# A nanobody against Schistosoma mansoni Cu-Zn superoxide dismutase

Target sequence: MKAVCVMTGTAGVKGVVKFTQETDNGPVHVHAEFSGLKAGKHGFHVHEFGDTTNGCTSAGAHFNPTKQEHGAPEDSIRHVGDLGNVVAGADGNAVYNATDKLISLNGSHSIIGRTMVIHENEDDLGRGGHELSKVTGNAGGRLACGVIGLAAE

Starting nanobody, numbered sequentially: EVQLVESGGGLVQAGGSLRLFCAASGFIFNYVLMAWLRQAPGKRREWVAMIEHDGSAIYADSVKDRFTISRDNAKNTVSLQMNSLKPEDTAIYFCAADGVLDKKTGKYTMHWGQGTQVTVSS

Here is the predicted structure of the unmutated complex.
Amino acid sequence: MKAVCVMTGTAGVKGVVKFTQETDNGPVHVHAEFSGLKAGKHGFHVHEFGDTTNGCTSAGAHFNPTKQEHGAPEDSIRHVGDLGNVVAGADGNAVYNATDKLISLNGSHSIIGRTMVIHENEDDLGRGGHELSKVTGNAGGRLACGVIGLAAE
Amino acid sequence: EVQLVESGGGLVQAGGSLRLFCAASGFIFNYVLMAWLRQAPGKRREWVAMIEHDGSAIYADSVKDRFTISRDNAKNTVSLQMNSLKPEDTAIYFCAADGVLDKKTGKYTMHWGQGTQVTVSS
Repeated sequence: MKAVCVMTGTAGVKGVVKFTQETDNGPVHVHAEFSGLKAGKHGFHVHEFGDTTNGCTSAGAHFNPTKQEHGAPEDSIRHVGDLGNVVAGADGNAVYNATDKLISLNGSHSIIGRTMVIHENEDDLGRGGHELSKVTGNAGGRLACGVIGLAAE
Repeated sequence: EVQLVESGGGLVQAGGSLRLFCAASGFIFNYVLMAWLRQAPGKRREWVAMIEHDGSAIYADSVKDRFTISRDNAKNTVSLQMNSLKPEDTAIYFCAADGVLDKKTGKYTMHWGQGTQVTVSS
């Protein structure tokens, strides 16, 4: 099963995210490419609603069906939508590759019809000791977003 | 313009209760993650509780089972019921809204109220 997300925003950031899940309830391979990012790490999350009628605000909070605190993708305590960081080079380009066990393209944890968001700052993965570390990873404002849709094979 | 106005703070004896209230305006409230944070004298601000659009709540360990966050999406309000208060709960309590567009800057950021003082005497 395959999904795609085309991400756009007001700050000139663009991205395309591709998802592949080989088996039902199996791990999801995530491949993303971005342009227009400042160099460094950028928080990268699935947000609950595929609603962009109010820009990236209407996407809501991180997708969190298990009602956990914010964490790293490899943590047992995390939002389902917590995909860590995208790392941009000096040219503003980034490639992200990961395999994730909590997101899914089917079932109750399906990310289909939800929104990807890329953030202004580094996600501290819940470990930054900041007042927002356990809430949002202190990743700052939302630079670009897009709805996750089904993709052709 | 985004506004968050906290109320309900005051002086209370240890073991007592208070209810804090936050009125929100200037944005579409029902999608937004709302939170309470607090700042004790000489300490960094820390999160206390957060509540999602559907009323699902998560609490910091230090307040779990004593505090209850709730929201009313029809009235654009968030409240924090604080029971079994301890002197270490003394702080300024802030209401916060995540990911709201600040029209002056064009950024989707966390917005904060001015806070309300809670003082718990021994």

All structures and binding effects here are computed predictions, not experimental measurements.

## CDR3 side chains

Binder K107 forms a salt bridge with target E120. The K107L mutant is predicted to bind better than the starting design: agree or disagree?

Disagree; predicted binding worsens, and the mutant cannot be placed reliably. Leucine has no charge, so the lost pairing is a likely cause.

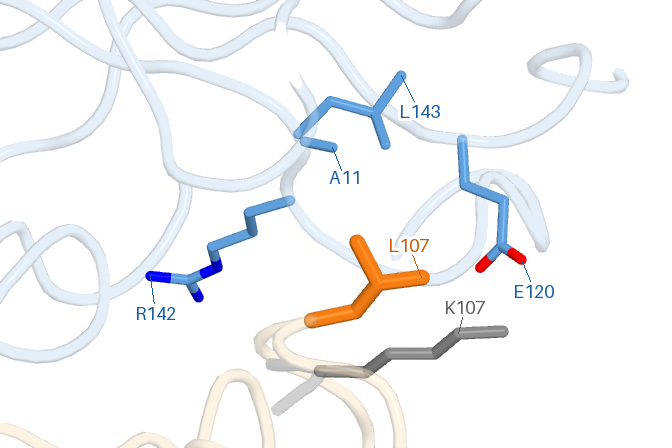
K107L, with the old side chain gray, the new one orange, and target E120, R142 and L143 blue. Each close-up shows one of several predicted models, with close polar atoms joined by dashes; the description keeps to bonds found in a majority of the models.

Binder Y108 lies against target G55, C56, T57 and R142, hydrogen-bonding to the C56 backbone and, through its own backbone, to that of R142. Would Y108H be an upgrade?

No, a predicted downgrade, with no dependable binding arrangement. The smaller, more polar ring may cover this patch poorly.

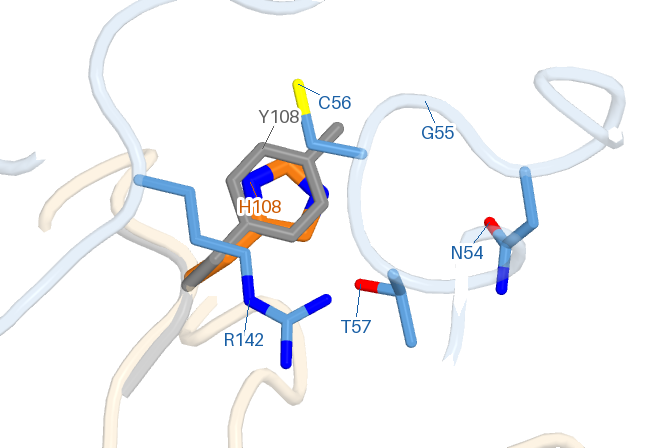
Y108H beside target G55, C56, T57 and R142.

## CDR2 and CDR1

Binder E52 pairs with target K67 and hydrogen-bonds to N64, but sits near the negative E48. Does E52R make the binder less sticky?

No, it is predicted to be about equally sticky and is not kept. Arginine pairs with target E48 and bonds to the H62 backbone. Losing bonds to target K67 and T57 may offset those gains.

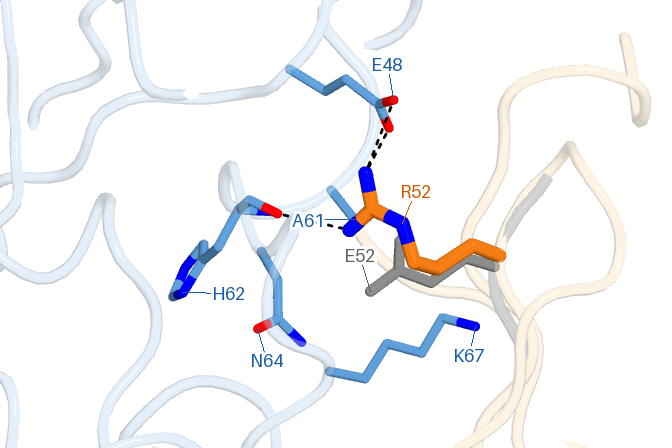
E52R among target E48, H62, N64 and K67.

Binder I28 only grazes target N54. Does I28P make the nanobody stick better?

Yes, predicted binding improves, and this mutant becomes the running best. Proline rests against target N54 and T57, while binder Y31 gains packing against target D51. The rigid ring may shape CDR1 to fit this surface.

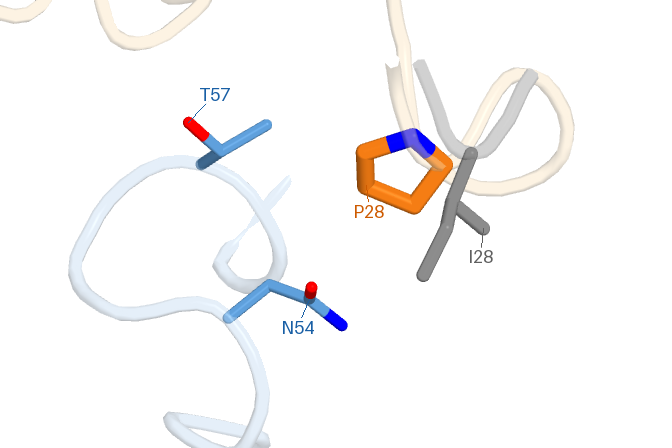
I28P beside target N54 and T57.

## Around target T57

Binder Y108 still covers target G55 through T57 and R142. Is the Y108W mutant a stronger binder than the running best, or a weaker one?

A weaker one, by prediction. Tryptophan covers the same residues and hydrogen-bonds to target T57, but the C56 bond disappears, as does binder L101's backbone bond to T57. Aromatic bulk alone seems insufficient.

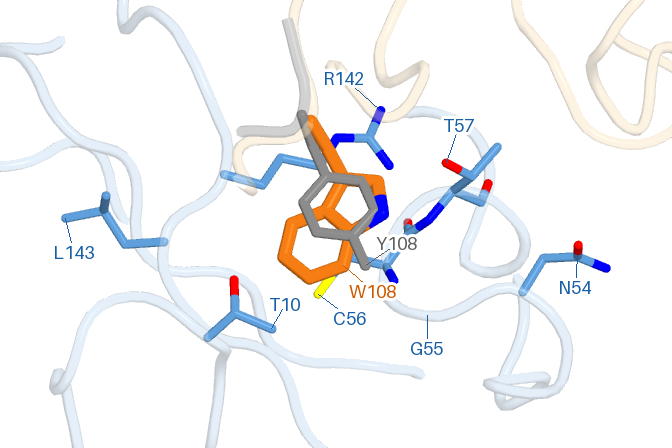
Y108W beside target G55, C56, T57 and R142.

Binder P28 rests against target N54 and T57. The P28S substitution improves predicted binding: agree or disagree?

Disagree; it is predicted to bind worse. Serine hydrogen-bonds to target N54 but loses proline's packing, and binder Y31 loses packing against target F49 and D51. A looser loop could explain this.

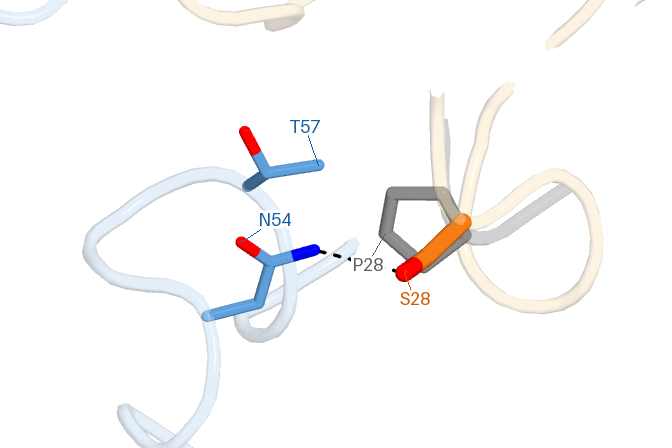
P28S beside target N54 and T57.

Suppose Y108S removes the binder's ring from target G55, C56, T57 and R142. Would that be an upgrade?

No, a computed downgrade. Serine retains target R142 and hydrogen-bonds to T57, but gives up G55 and C56, probably because it is too short.

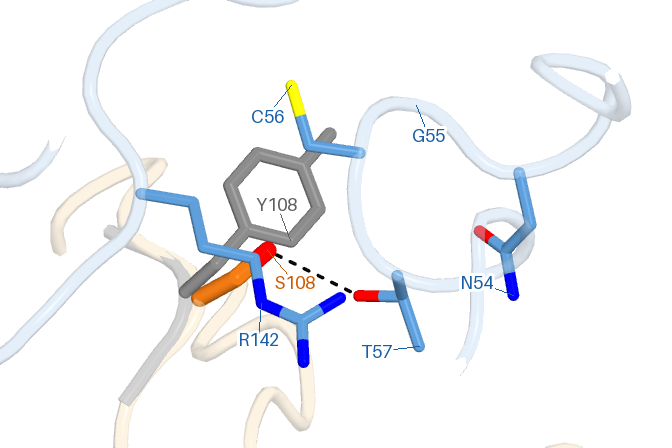
Y108S beside target G55, C56, T57 and R142.

## CDR1 and neighboring loops

Binder Y31 contacts target F49, D51 and S58, hydrogen-bonding to D51, while binder V100 skims target T57. Does Y31N with V100T make the binder less sticky?

Yes, less sticky in the prediction. N31 keeps those partners and adds a bond to the S58 backbone, and T100 stays marginal. Framework contacts with target E131 are lost, but the local contacts do not explain the decline.

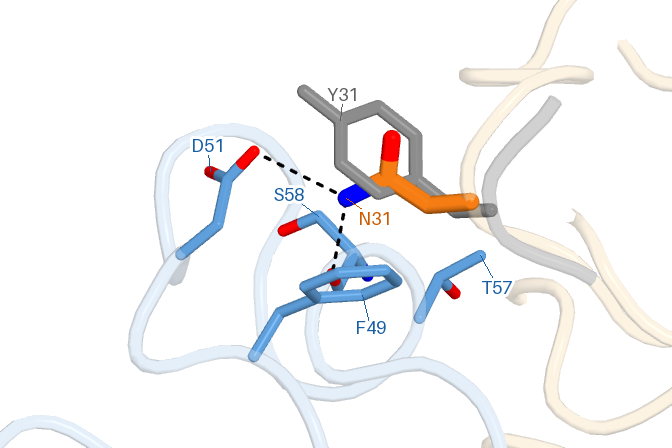
Y31N beside target F49, D51 and S58.

Binder Y31 bonds to target D51, and binder D54 pairs with target K67. Do Y31E and D54Q together help the nanobody stick?

No, predicted binding is far worse, with no reliable placement. Glutamate may repel target D51, while glutamine cannot form the K67 salt bridge; their effects cannot be separated.

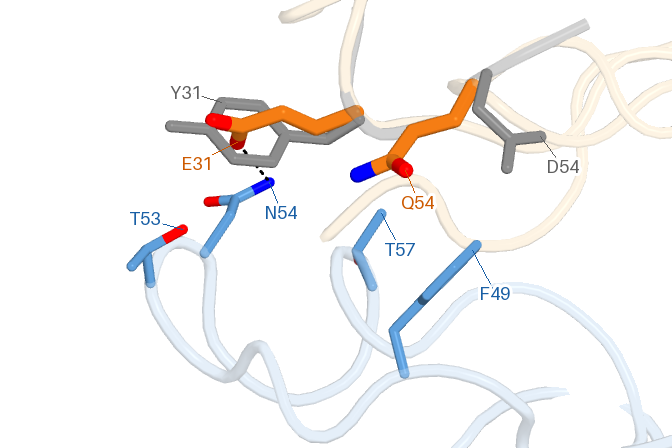
Y31E and D54Q, with the old binder laid onto the new pose and target F49, T53, N54 and T57 drawn.

Binder P28 meets target N54 and T57, while binder L33 lightly brushes target A61 and V135. Is the mutant carrying P28T and L33E stronger or weaker?

It is predicted to be far weaker, and its position is uncertain. Losing proline's rigidity, placing a charge beside nonpolar residues, or both could be responsible.

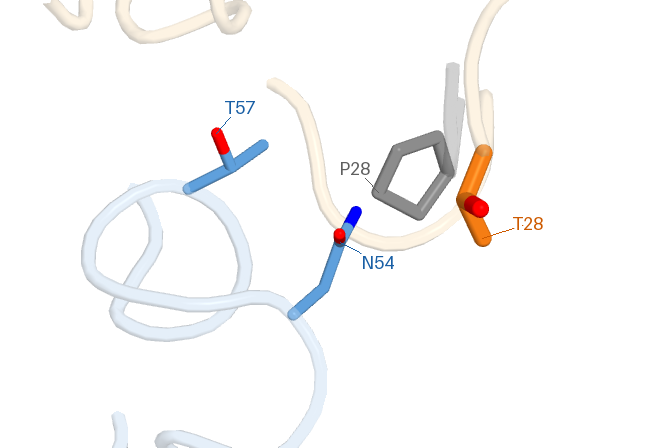
P28T beside target N54 and T57.

Binder V100 makes only glancing contact with target T57. V100I gives a better predicted binder: agree or disagree?

Disagree; computed binding is about equal, so valine stays. Isoleucine also just grazes T57, suggesting that its extra carbon finds little to hold.

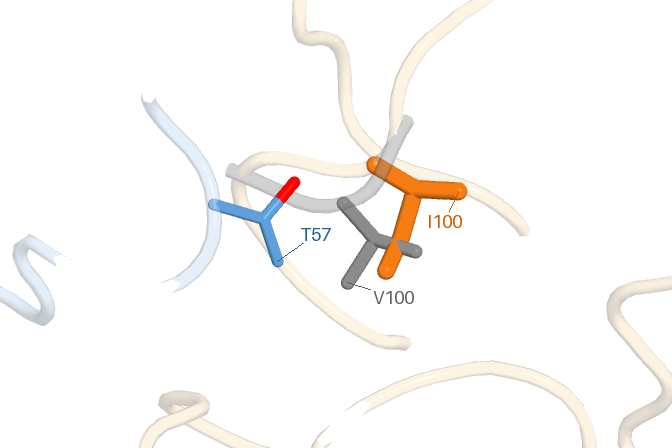
V100I beside target T57.

## Around target N64

Binder E52 bonds to target N64 and K67, close to the like-charged E48. Would swapping in E52Y be an upgrade?

Yes, a slight predicted upgrade, which joins I28P in the running best. Tyrosine keeps the N64 hydrogen bond and lies against target A61 and N64. Added packing and less repulsion probably just outweigh the salt bridges to K67 lost from binder positions 52 and 54.

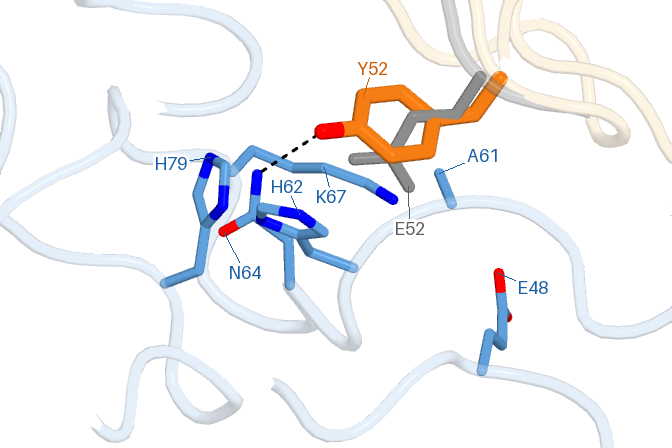
E52Y among target E48, A61, N64 and K67.

Binder Y52 now leans on target A61 and N64. Does Y52Q make the binder less sticky?

Yes, modelled binding weakens. Glutamine preserves the N64 hydrogen bond but not the packing, suggesting that the ring offers more than just a neutral bonding group.

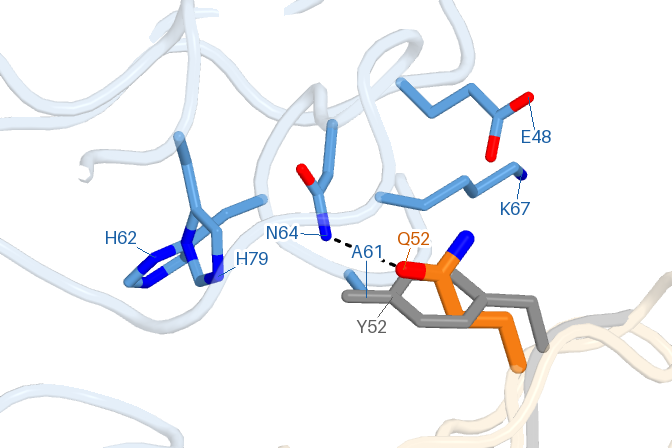
Y52Q among target E48, A61, N64 and K67.

Binder P28 contacts target N54 and T57, and binder Y52 contacts target A61 and N64. Does combining P28I with Y52S improve binding?

No, predicted binding worsens. Isoleucine reaches N54 but not T57, and serine finds no lasting partner. Either loss of packing could contribute.

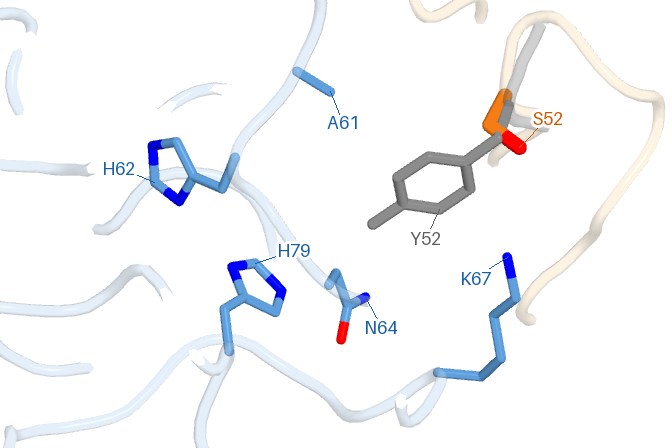
Y52S near target A61, N64 and K67.

## CDR3 positions flanking Y108

Binder T105 has no lasting target contact, and binder T109 only skims target G141. Is the mutant with T105R and T109I stronger or weaker than the running best?

It is predicted to be stronger, and both substitutions are carried forward. Neither new side chain steadily touches the target, so the contacts do not explain the gain, and neither can be credited alone.

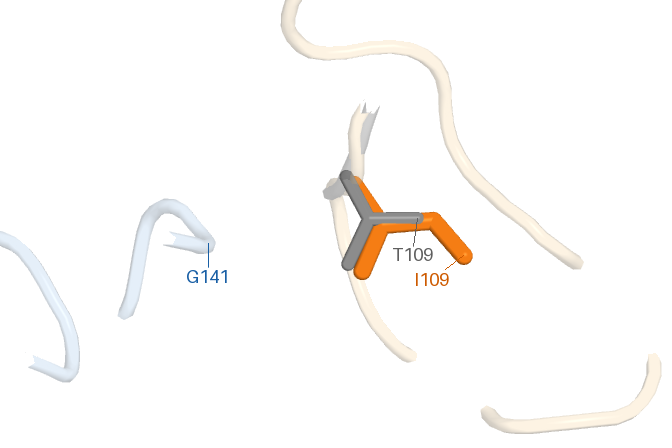
T109I near target G141.

Binder K107 still pairs with target E120. With binder R105 now present, K107L improves predicted binding: agree or disagree?

Disagree; it is again predicted to bind worse. Leucine merely brushes target E120, R142 and L143. R105 takes over the E120 salt bridge, but apparently cannot fully replace lysine.

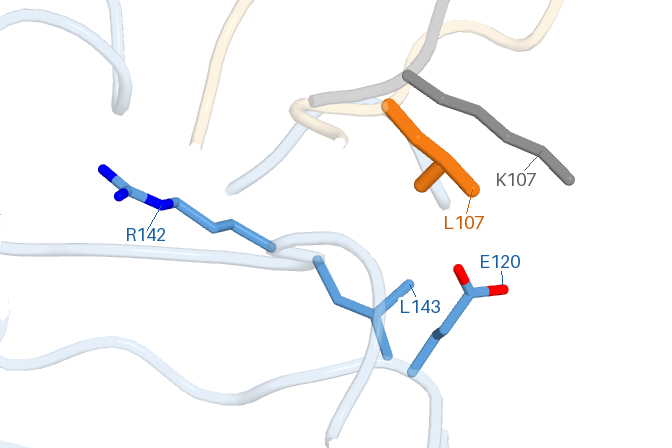
K107L beside target E120, R142 and L143.

## Across the binding loops

Binder P28 sits against target N54 and T57, and binder Y52 against target A61, N64 and K67. Would P28T with Y52E be an upgrade?

No, a large predicted downgrade. Threonine holds no steady contact, and glutamate pairs with K67 but again lies near target E48. Hydrogen bonds from binder Y31 to target D51 and binder Y108 to target C56 also vanish, suggesting a wider disturbance.

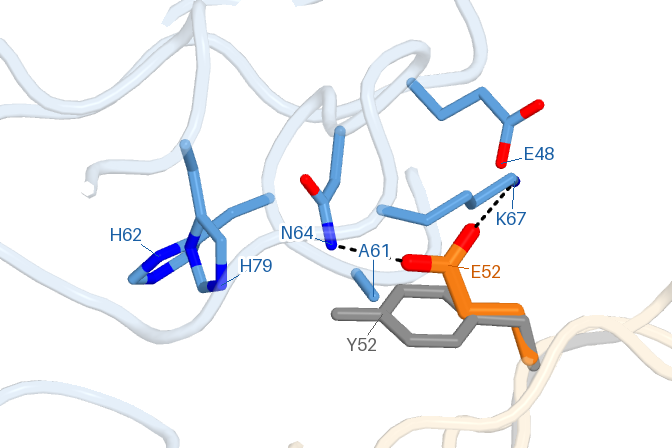
Y52E among target E48, A61, N64 and K67.

Binder I58 rests on target K67 and Q68, while binder Y108 spans target G55 through T57 and R142. Do I58D and Y108M make the binder less sticky?

Yes, far less sticky by prediction, with no trustworthy placement. Aspartate removes nonpolar surface, and methionine lacks tyrosine's ring and hydroxyl; either may be costly.

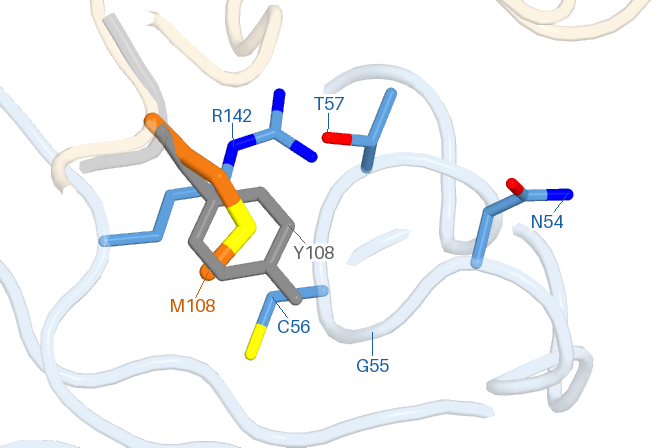
Y108M beside target G55, C56, T57 and R142.

Binder Y108 covers that same patch and bonds to the target C56 backbone. Does Y108V alone help the nanobody stick?

No, computed binding worsens. Valine keeps only the contacts with target R142, probably lacking both the reach and the hydroxyl that suit this site.

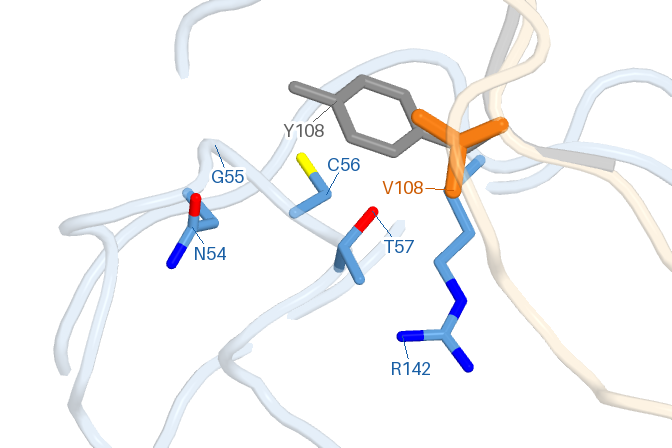
Y108V beside target G55, C56, T57 and R142.

## The whole interface

The overall best design carries I28P, E52Y, T105R and T109I. It is predicted to bind far better than the start, with moderate confidence in its modelled interface.

Final sequence: EVQLVESGGGLVQAGGSLRLFCAASGFPFNYVLMAWLRQAPGKRREWVAMIYHDGSAIYADSVKDRFTISRDNAKNTVSLQMNSLKPEDTAIYFCAADGVLDKKRGKYIMHWGQGTQVTVSS

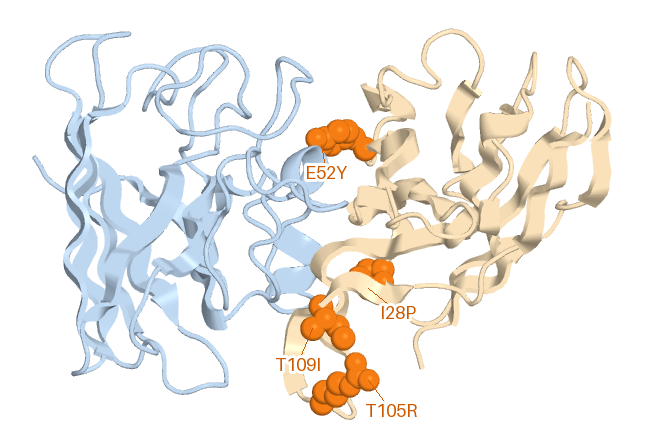
The final complex, with the target pale blue, the binder pale orange and the changed side chains as orange spheres.

The predictions favor tyrosine at binder position 108, combining broad packing with a bond to the target C56 backbone, and lysine at 107, opposite target E120. They favor proline at 28, against target N54 and T57, and more modestly tyrosine at 52, against target A61 and N64. Binder R105 and I109 are favored as a pair, for unclear reasons.

Binder Y31, L33 and I58 appear worth keeping, although they change only alongside other substitutions. The salt bridge from binder D98 to target R142 and the framework contacts with target E131, L132 and V135 remain in the final model, but their importance is untested.

The predictions discourage shrinking or enlarging Y108, neutralizing K107, and trading the rings at 28 or 52 for smaller polar side chains, even ones that hydrogen-bond. Every paired substitution that introduces an acid, at binder position 31, 33, 52 or 58, is predicted to bind far worse, though none isolates the acid as the cause.